Side-chain changes in a minibinder for a Rathayibacter ROK family protein

The surface covered on this target, a ROK family protein from Rathayibacter, centred on an exposed strand edge and its neighbouring loops, where charged, polar and nonpolar side chains lay close together. The binder, a 67-residue minibinder, paired its first strand with that edge and laid its first helix alongside. Nothing here was measured in an experiment: both the structures and the effects on binding were computational predictions.

Target sequence: MAYGSSGSADPASRTRSREPEVLPRHPLPDGASVTQPQDGLLPRFAVGVDIGGTSIKASLVDVTTGERAARRFAVANPLGKEPEDFAAAIAGIVRDVSPIAGTPVGVGFPGIVRGGVVRQTTHVSQRWVDLDAQALLSEATGVDVVVVNDADAAGVAEREFGAMRGRDGLCLLTTLGTGIGTAIVYDGVVLPNSELGHVHIDGPDFEPRVGFSAVRREGITLEEWAGRLSVYYRHLEMLLSPQLFVIGGAAAHVFDEFARFLDIGTEIVPARFGNDAGFTGAAMVAVSPDRLAPWYRSTSGARLDPGAPAIAD

Starting binder sequence: SEDEVEDEFEPIMEELQAKINAKSAAKGQKPNAKVVIVIVDNGEVTIFYLFIRWNDGRIELIRKAEV

Predicted structure:
């Protein structure tokens, strides 16, 4: 009872020989043409961009399903990770991804972002801090770009079409890889810019001991690592009383191997989207930012204080 | 898995891009190529391409994998 995969059923040799060698610069989304709704309707497709620690990933996403288009692109982060170099790289990858001029663009940024302004980051140049990332990237791409924190974007994807779909109450996404990213979602609404990976439990930095990289680095078993993870999750249970944990990151790939060793009281499930989570959620935010990421709007003008700051530099 | 193949390709992309950047910097120029990973899903298989795209339009395929 399968929908046959279109045009590629077969064992092979046709799929293997059709396109590979020369599709680099002008790849089209699967289906040859995509269209956007006209007047008064929300766009069906958006470009999602995920700025990671080493690479920029982007795809066109059908925001009505959470499915990425058939083609997805990644390029290395620019040397120095400076804002203007990222702006140029993002403008380029957006053109590679979408054949439709004016397609909405959303960006997951590795840092705290409010009103489109970067407030904190540890993964890219400090010249980003206090910069209006939405203004910079909108100018570079020629469309209105929405910028939110990368883990919050992943939380949007999991909430809309992933492991949090249809879940009431407080859900916590934790991405467990080299470090810990977090997204807090309550009744389908993201609480922005959480950094629960920096919680200190019993003294200094707990993150290196609980990040999934500890398994290889320290040579411990998954059972031993799950014991540490249980301490971390029980602390979150004490503070927030979540109804669901969602585990993302590299650890999600081995969830079935360690989950039985977790000593926690909260339901826990693996995330759905893998490496695609950030740009998938960013694309959704681009189409429905007032619903999914209302903190994307600048509030500096709303202060209405006679001494209110001038337009940011 | 698709994530595992991509995670294998990303260090290669990063290294090749660094080499391109260094050559251009030695000439006092901006990079003249980008290293790109393209993932293509045709409904049956997922194909990963790693290639160099030069500013003059040339394309050089470096690696291909299929899942």
């Amino acid at each position: 009872m399968a929908y046959g995969s279109s045009g590629s059923a077969d064992p092979a040799s046709r799929t293997r020989s059709r396109e590979p060698e020369v599709l680099p610069r002008h790849p089209l989304p699967d289906g040859a043409s995509v269209t956007q709704p006209q007047d008064g309707l929300l766009p069906r497709f958006a470009v999602g961009v995920d700025i990671g620690g080493t690479s920029i990933k982007a795809s066109l996403v059908d925001v009505t399903t959470g499915e990425r288009a058939a083609r997805r692109f990644a390029v290395a982060n620019p040397l120095g990770k400076e804002p203007e170099d990222f702006a140029a790289a993002i403008a380029g990858i957006v053109r590679d991804v979408s054949p439709i001029a004016g397609t909405p663009v959303g960006v997951g940024f590795p840092g705290i972002v409010r009103g489109g302004v970067v407030r904190q980051t540890t993964h890219v140049s400090q010249r980003w801090v206090d910069l209006d990332a939405q203004a910079l990237l909108s100018e570079a791409t020629g469309v209105d770009v929405v910028v939110v924190n990368d883990a919050d974007a992943a939380g949007v994807a999991e909430r809309e079409f992933g492991a949090m779909r249809g879940r009431d109450g407080l859900c916590l996404l934790t991405t467990l890889g080299t470090g810990i990213g977090t997204a807090i979602v309550y009744d389908g609404v993201v609480l922005p810019n959480s950094e629960l990976g920096h919680v200190h439990i019993d003294g200094p930095d707990f993150e290196p001991r609980v990040g999934f990289s500890a398994v290889r680095r320290e040579g411990i078993t998954l059972e031993e690592w799950a014991g540490r993870l249980s301490v971390y999750y029980r602390h979150l249970e004490m503070l927030l009383s979540p109804q669901l944990f969602v585990i993302g990151g590299a650890a999600a790939h081995v969830f079935d191997e360690f989950a039985r060793f977790l000593d926690i009281g909260t339901e826990i499930v693996p995330a759905r989207f893998g490496n695609d989570a950030g740009f998938t959620g960013a694309a959704m935010v681009a189409v429905s930012p007032d619903r999914l990421a209302p903190w994307y709007r600048s509030t500096s003008g709303a202060r209405l204080d006679p001494g209110a700051p001038a337009i940011a530099d | 898995s698709e994530d595992e193949v991509e995670d294998e390709f990303e260090p290669i992309m990063e290294e090749l891009q660094a080499k391109i950047n260094a050559k251009s910097a030695a000439k006092g120029q901006k990079p003249n190529a980008k290293v790109v990973i393209v993932i293509v899903d045709n409904g049956e298989v997922t194909i990963f391409y790693l290639f160099i795209r030069w500013n003059d339009g040339r394309i050089e395929l470096i690696r291909k994998a299929e899942v």

Each design added one mutation to the working design, meaning the best binder up to that point, and was compared with it.

Design 1. After Glu14Asp, the binder was predicted to bind far more loosely. Glu14, in the binder's first helix, had rested against target Thr54, and with aspartate there the binder could not be placed reliably on the target. Aspartate keeps the charge but is one methylene shorter and less comfortable in a helix, so lost reach or a less stable helix may have been responsible. Glu14 stayed.

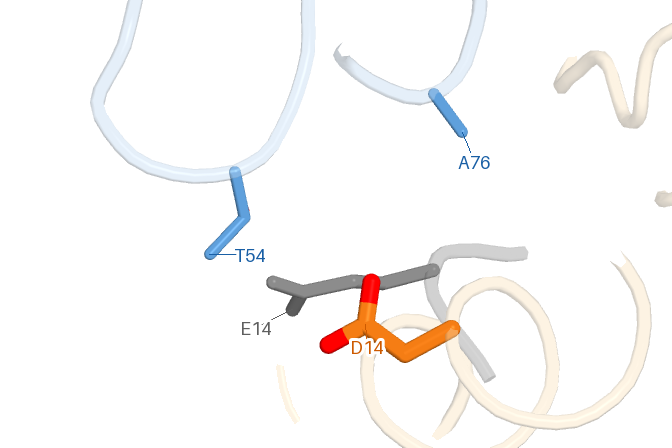
Glu14Asp with target Thr54 and Ala76, showing the old side chain in gray, the new one in orange and target residues in blue. Here and below, any dashes link polar atoms that lie close in one sampled model; some don't hold up in repeat predictions, and the text doesn't count them.

Design 2. Applied to the starting binder, Arg53Lys was predicted to be about neutral for binding. Arg53, on the binder's second strand, had formed a salt bridge with target Asp96, whereas lysine found no lasting partner. The binder shifted, and its Asp41 gained a salt bridge with target Arg68. Either that made up for the loss or the original bridge was worth little. The mutation was not kept.

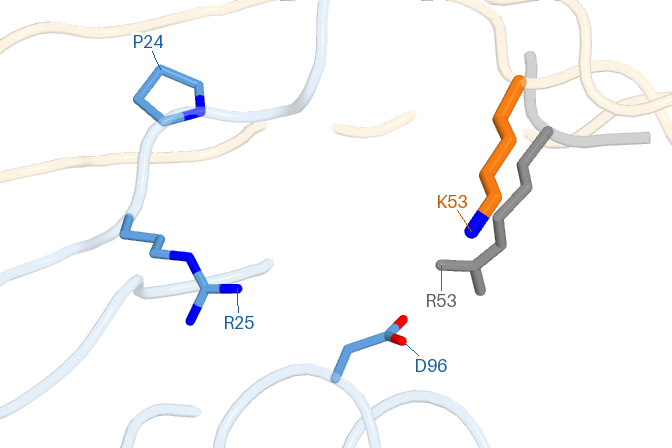
Arg53Lys with target Pro24, Arg25 and Asp96.

Design 3. Met13Gln likely made this a far looser binder than the working design. From the first helix, Met13 had lain across target Ala74, Val75 and Ala76, while the glutamine variant gave no dependable bound model. Glutamine is similar in size, so the probable trouble was its polar amide, which would give up water to sit against nonpolar side chains. Met13 was retained.

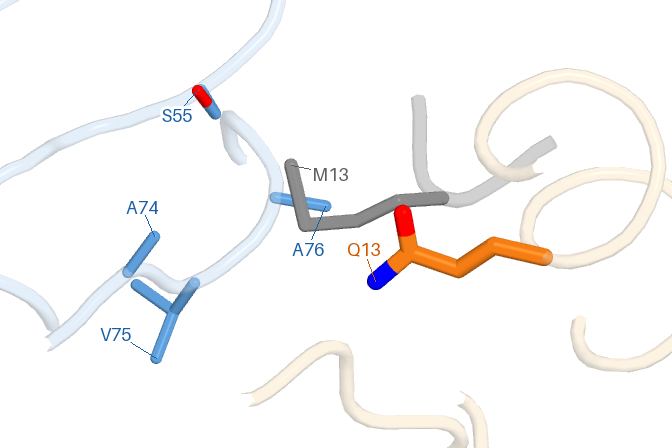
Met13Gln with target Ser55, Ala74, Val75 and Ala76.

Design 4. My reading of the prediction was that Asn42Lys strengthened binding. Neither residue at this position on the binder's first strand held a consistent contact with the target. The binder moved and its Asp41 formed a salt bridge with target Arg68, but that bridge had also appeared in design 2 without a net benefit, so the contacts did not explain the gain. Lys42 became part of the working design.

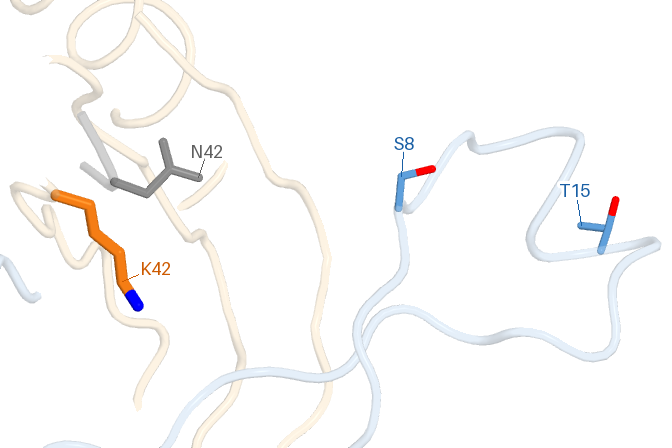
Asn42Lys with target Ser8 and Thr15.

Design 5. For the Glu10Ala variant, computed binding showed a large loss relative to the working design. Glu10, in the first helix, had made a salt bridge with target Lys57, and alanine only leaned against target Thr54. As the binder moved, its Glu2 traded target Arg68 for Arg72 and its Glu4 paired with target Arg216. These new bridges apparently could not replace the one to Lys57, and the mutation was dropped.

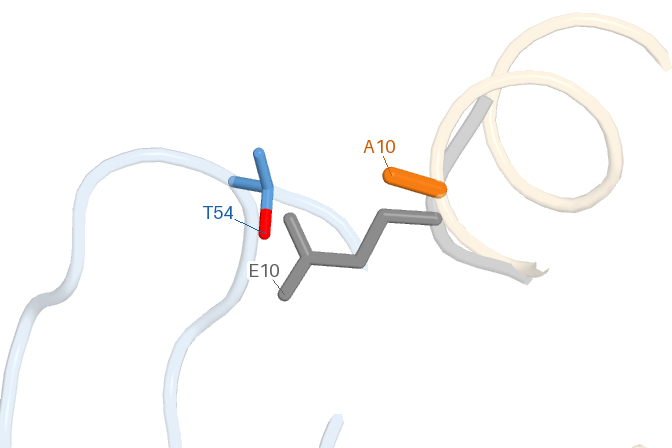
Glu10Ala with target Thr54, the old binder overlaid on the new pose.

Design 6. Glu10Tyr against the working design: predicted to be much weaker. The tyrosine lay against target Lys57 and Ala74, so the lysine still had a neighbour, though no longer an oppositely charged one. Binder Glu2 and Asp41 gained bridges to target Arg72, while binder Asp3 lost contact with target Gly274 and the Asn275 backbone. Added bulk seemed a poor substitute for charge, and Glu10 stayed.

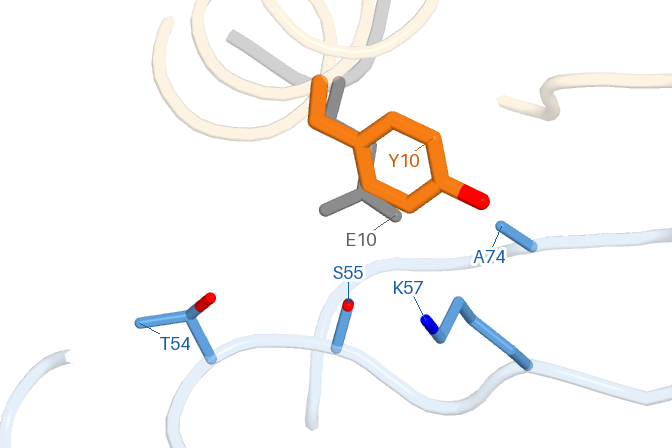
Glu10Tyr with target Thr54, Ser55, Lys57 and Ala74.

Design 7. After Arg53Gly, the binder likely bound much as before. Removing this second-strand side chain removed the bridge to target Asp96. In the adjusted pose, binder Asp7 and Glu10 hydrogen-bonded to target His253 and Ser55 respectively, and binder Met13 met target Ala76. Together with the lysine result, this suggested that the Asp96 bridge was dispensable. With no gain on offer, the working design kept Arg53.

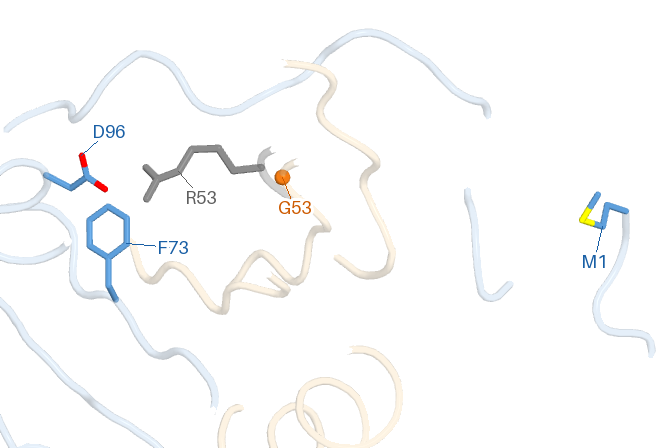
Arg53Gly with target Met1, Phe73 and Asp96.

Design 8. Applied to the working design, Val36Gly was predicted to be roughly neutral. Val36, on the first strand, had sat against target Phe73 and Val75, whereas glycine only grazed Ala74 and Val75. The binder resettled with its Phe51 against target Phe73 and its Glu10 hydrogen-bonded to target Ser55, which may have offset the missing valine. The mutation was not carried forward.

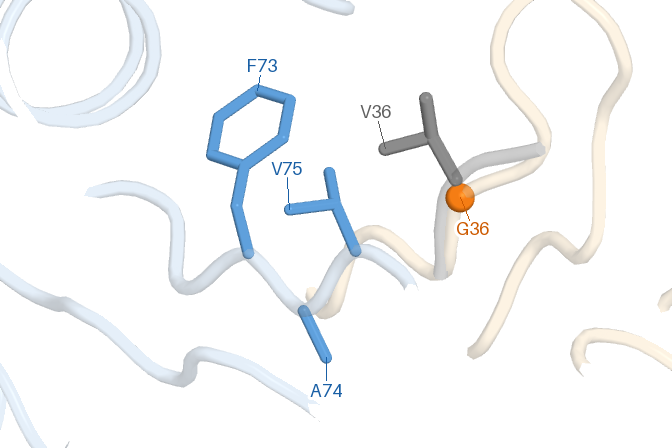
Val36Gly with target Phe73, Ala74 and Val75.

Design 9. Glu10Gln was expected to loosen binding greatly. Glutamine gave up the salt bridge to target Lys57 and turned to target Thr54, hydrogen-bonding to its side chain and backbone, while binder Glu2 again switched from target Arg68 to Arg72. Because glutamine has nearly the shape of glutamate without the charge, this comparison pointed to charge as the property that mattered. The working design was unchanged.

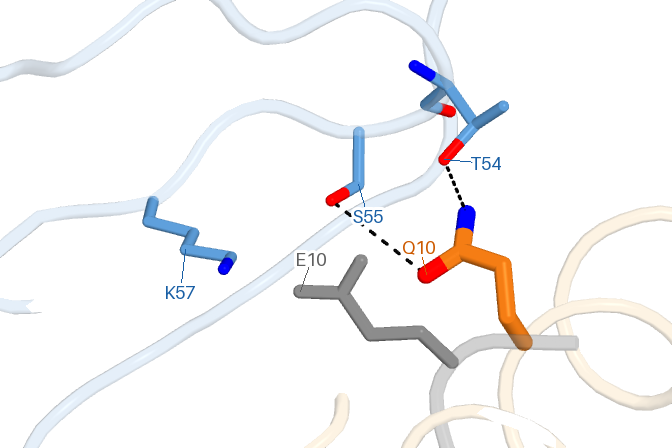
Glu10Gln with target Thr54, Ser55 and Lys57.

Design 10. Going by the model, Glu10Pro weakened binding severely. No trustworthy bound arrangement emerged, so there were no new contacts to inspect. Proline could not have replaced the bridge to target Lys57, and since it lacks a backbone NH, it probably disturbed the first helix as well. It was discarded.

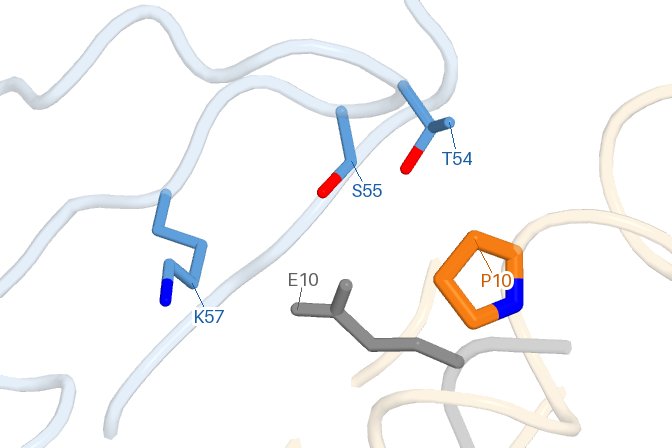
Glu10Pro with target Thr54, Ser55 and Lys57.

Design 11. Predicted binding of the Glu10Ile variant fell far below that of the working design. Isoleucine merely brushed target Thr54 and Ser55, and the Lys57 bridge was gone. In the shifted complex, binder Asp7 paired with target Arg216, while binder Glu2 lost its bridge to target Arg68 and gained one to Arg72. A branched hydrocarbon presumably had little to offer this polar patch, and Glu10 remained.

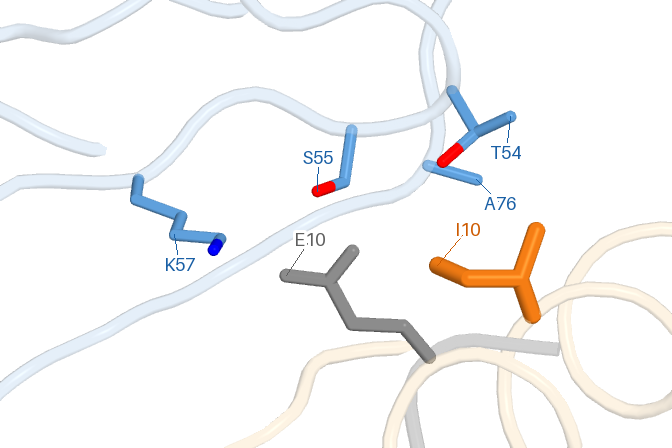
Glu10Ile with target Thr54, Ser55, Lys57 and Ala76.

Design 12. Arg53Glu against the working design: computed to be about equivalent. Reversing the charge abolished the bridge to target Asp96 and left only a glancing contact with target Arg25, while binder Asp7 gained a hydrogen bond to target His253. Lysine, glycine and glutamate had now all fared about as well as arginine, implying that this position contributed little. Arg53 was left in place.

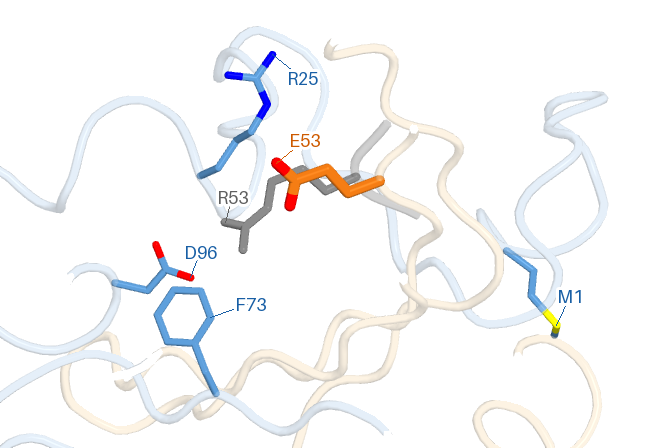
Arg53Glu with target Arg25, Phe73 and Asp96.

Design 13. After Ile59Leu, the binder was expected to bind about as well as before. Ile59, on its third strand, had rested on target Leu23, and leucine skimmed the target loop from Glu21 to Leu23. The swap preserved size and hydrophobicity, which may have been enough beside a loop. The mutation was not adopted.

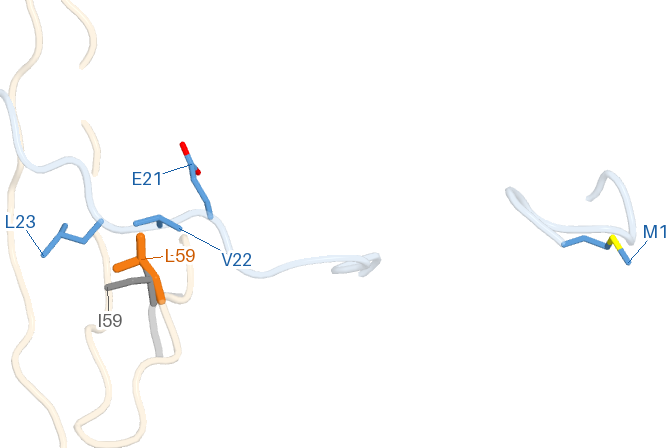
Ile59Leu with target Glu21, Val22 and Leu23.

Design 14. Phe51Tyr likely made this a tighter binder than the working design. Phe51, on the second strand, had contacted target Leu23. As the pose adjusted, tyrosine kept that contact and also reached target Pro27. Its hydroxyl lengthens the side chain and tolerates partial exposure to water, either of which could have helped against this loop. Tyr51 joined Lys42 in the working design.

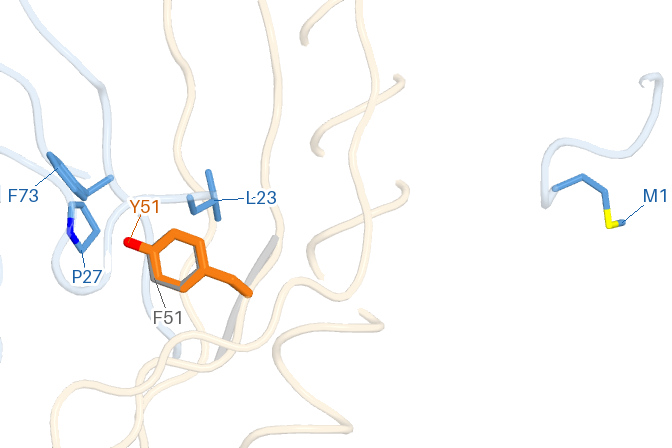
Phe51Tyr with target Leu23, Pro27 and Phe73.

Design 15. I took the prediction to mean that Val38Glu strengthened binding. Val38, on the first strand, had pressed against target Arg71 and Phe73. Glutamate stayed against Phe73 and formed a salt bridge with Arg71, plausibly using its methylenes for the ring and its carboxylate for the charge. That apparently outweighed the packing lost as the binder shifted, between its Glu6 and target Lys57 and between its Val36 and target Val75. Glu38 was kept.

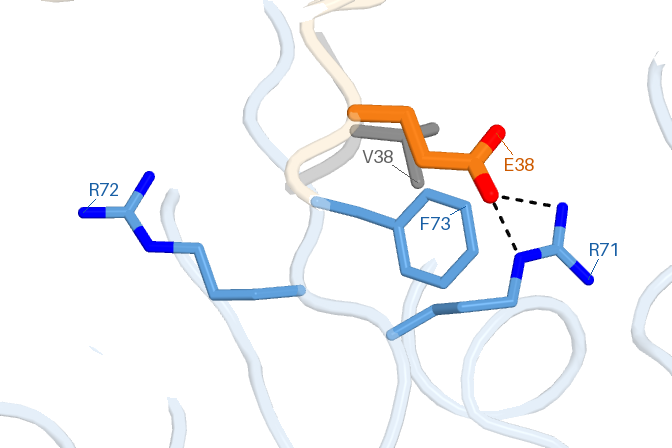
Val38Glu with target Arg71, Arg72 and Phe73.

The best design overall carried Val38Glu, Asn42Lys and Phe51Tyr. It was predicted to bind far better than the starting binder, and its interface was modelled with confidence.

Best binder sequence: SEDEVEDEFEPIMEELQAKINAKSAAKGQKPNAKVVIEIVDKGEVTIFYLYIRWNDGRIELIRKAEV

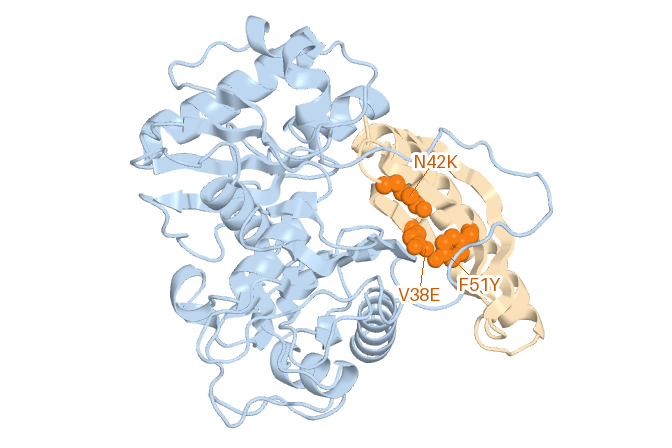
The whole final complex, with the target in pale blue, the binder in pale orange and the side chains from Val38Glu, Asn42Lys and Phe51Tyr as orange spheres.

Taken together, the predictions favored a binder that paired with the target's strand edge and met the surrounding basic residues with acids. In the best design, the backbones of binder Ile37 and Ile39 hydrogen-bonded to target Ala74 and Arg72. Binder Glu2 and Asp41 paired with target Arg68, and binder Glu6 with target Arg72, although none of these binder positions was mutated. Among the strand positions tested, the predictions preferred glutamate at 38 beside target Arg71, tyrosine at 51 against target Leu23 and, for reasons that stayed unclear, lysine at 42. Binder positions 36, 53 and 59 tolerated the changes tried, so a visible contact was not always an important one.

The first helix appeared to carry the interface. There the predictions favored a negative charge at binder position 10 facing target Lys57, a hydrophobic methionine at 13 over target Val75 and Ala76, and the full length of glutamate at 14 beside target Thr54. The changes to avoid were an uncharged residue at 10, a polar amide at 13 and a shorter acid at 14.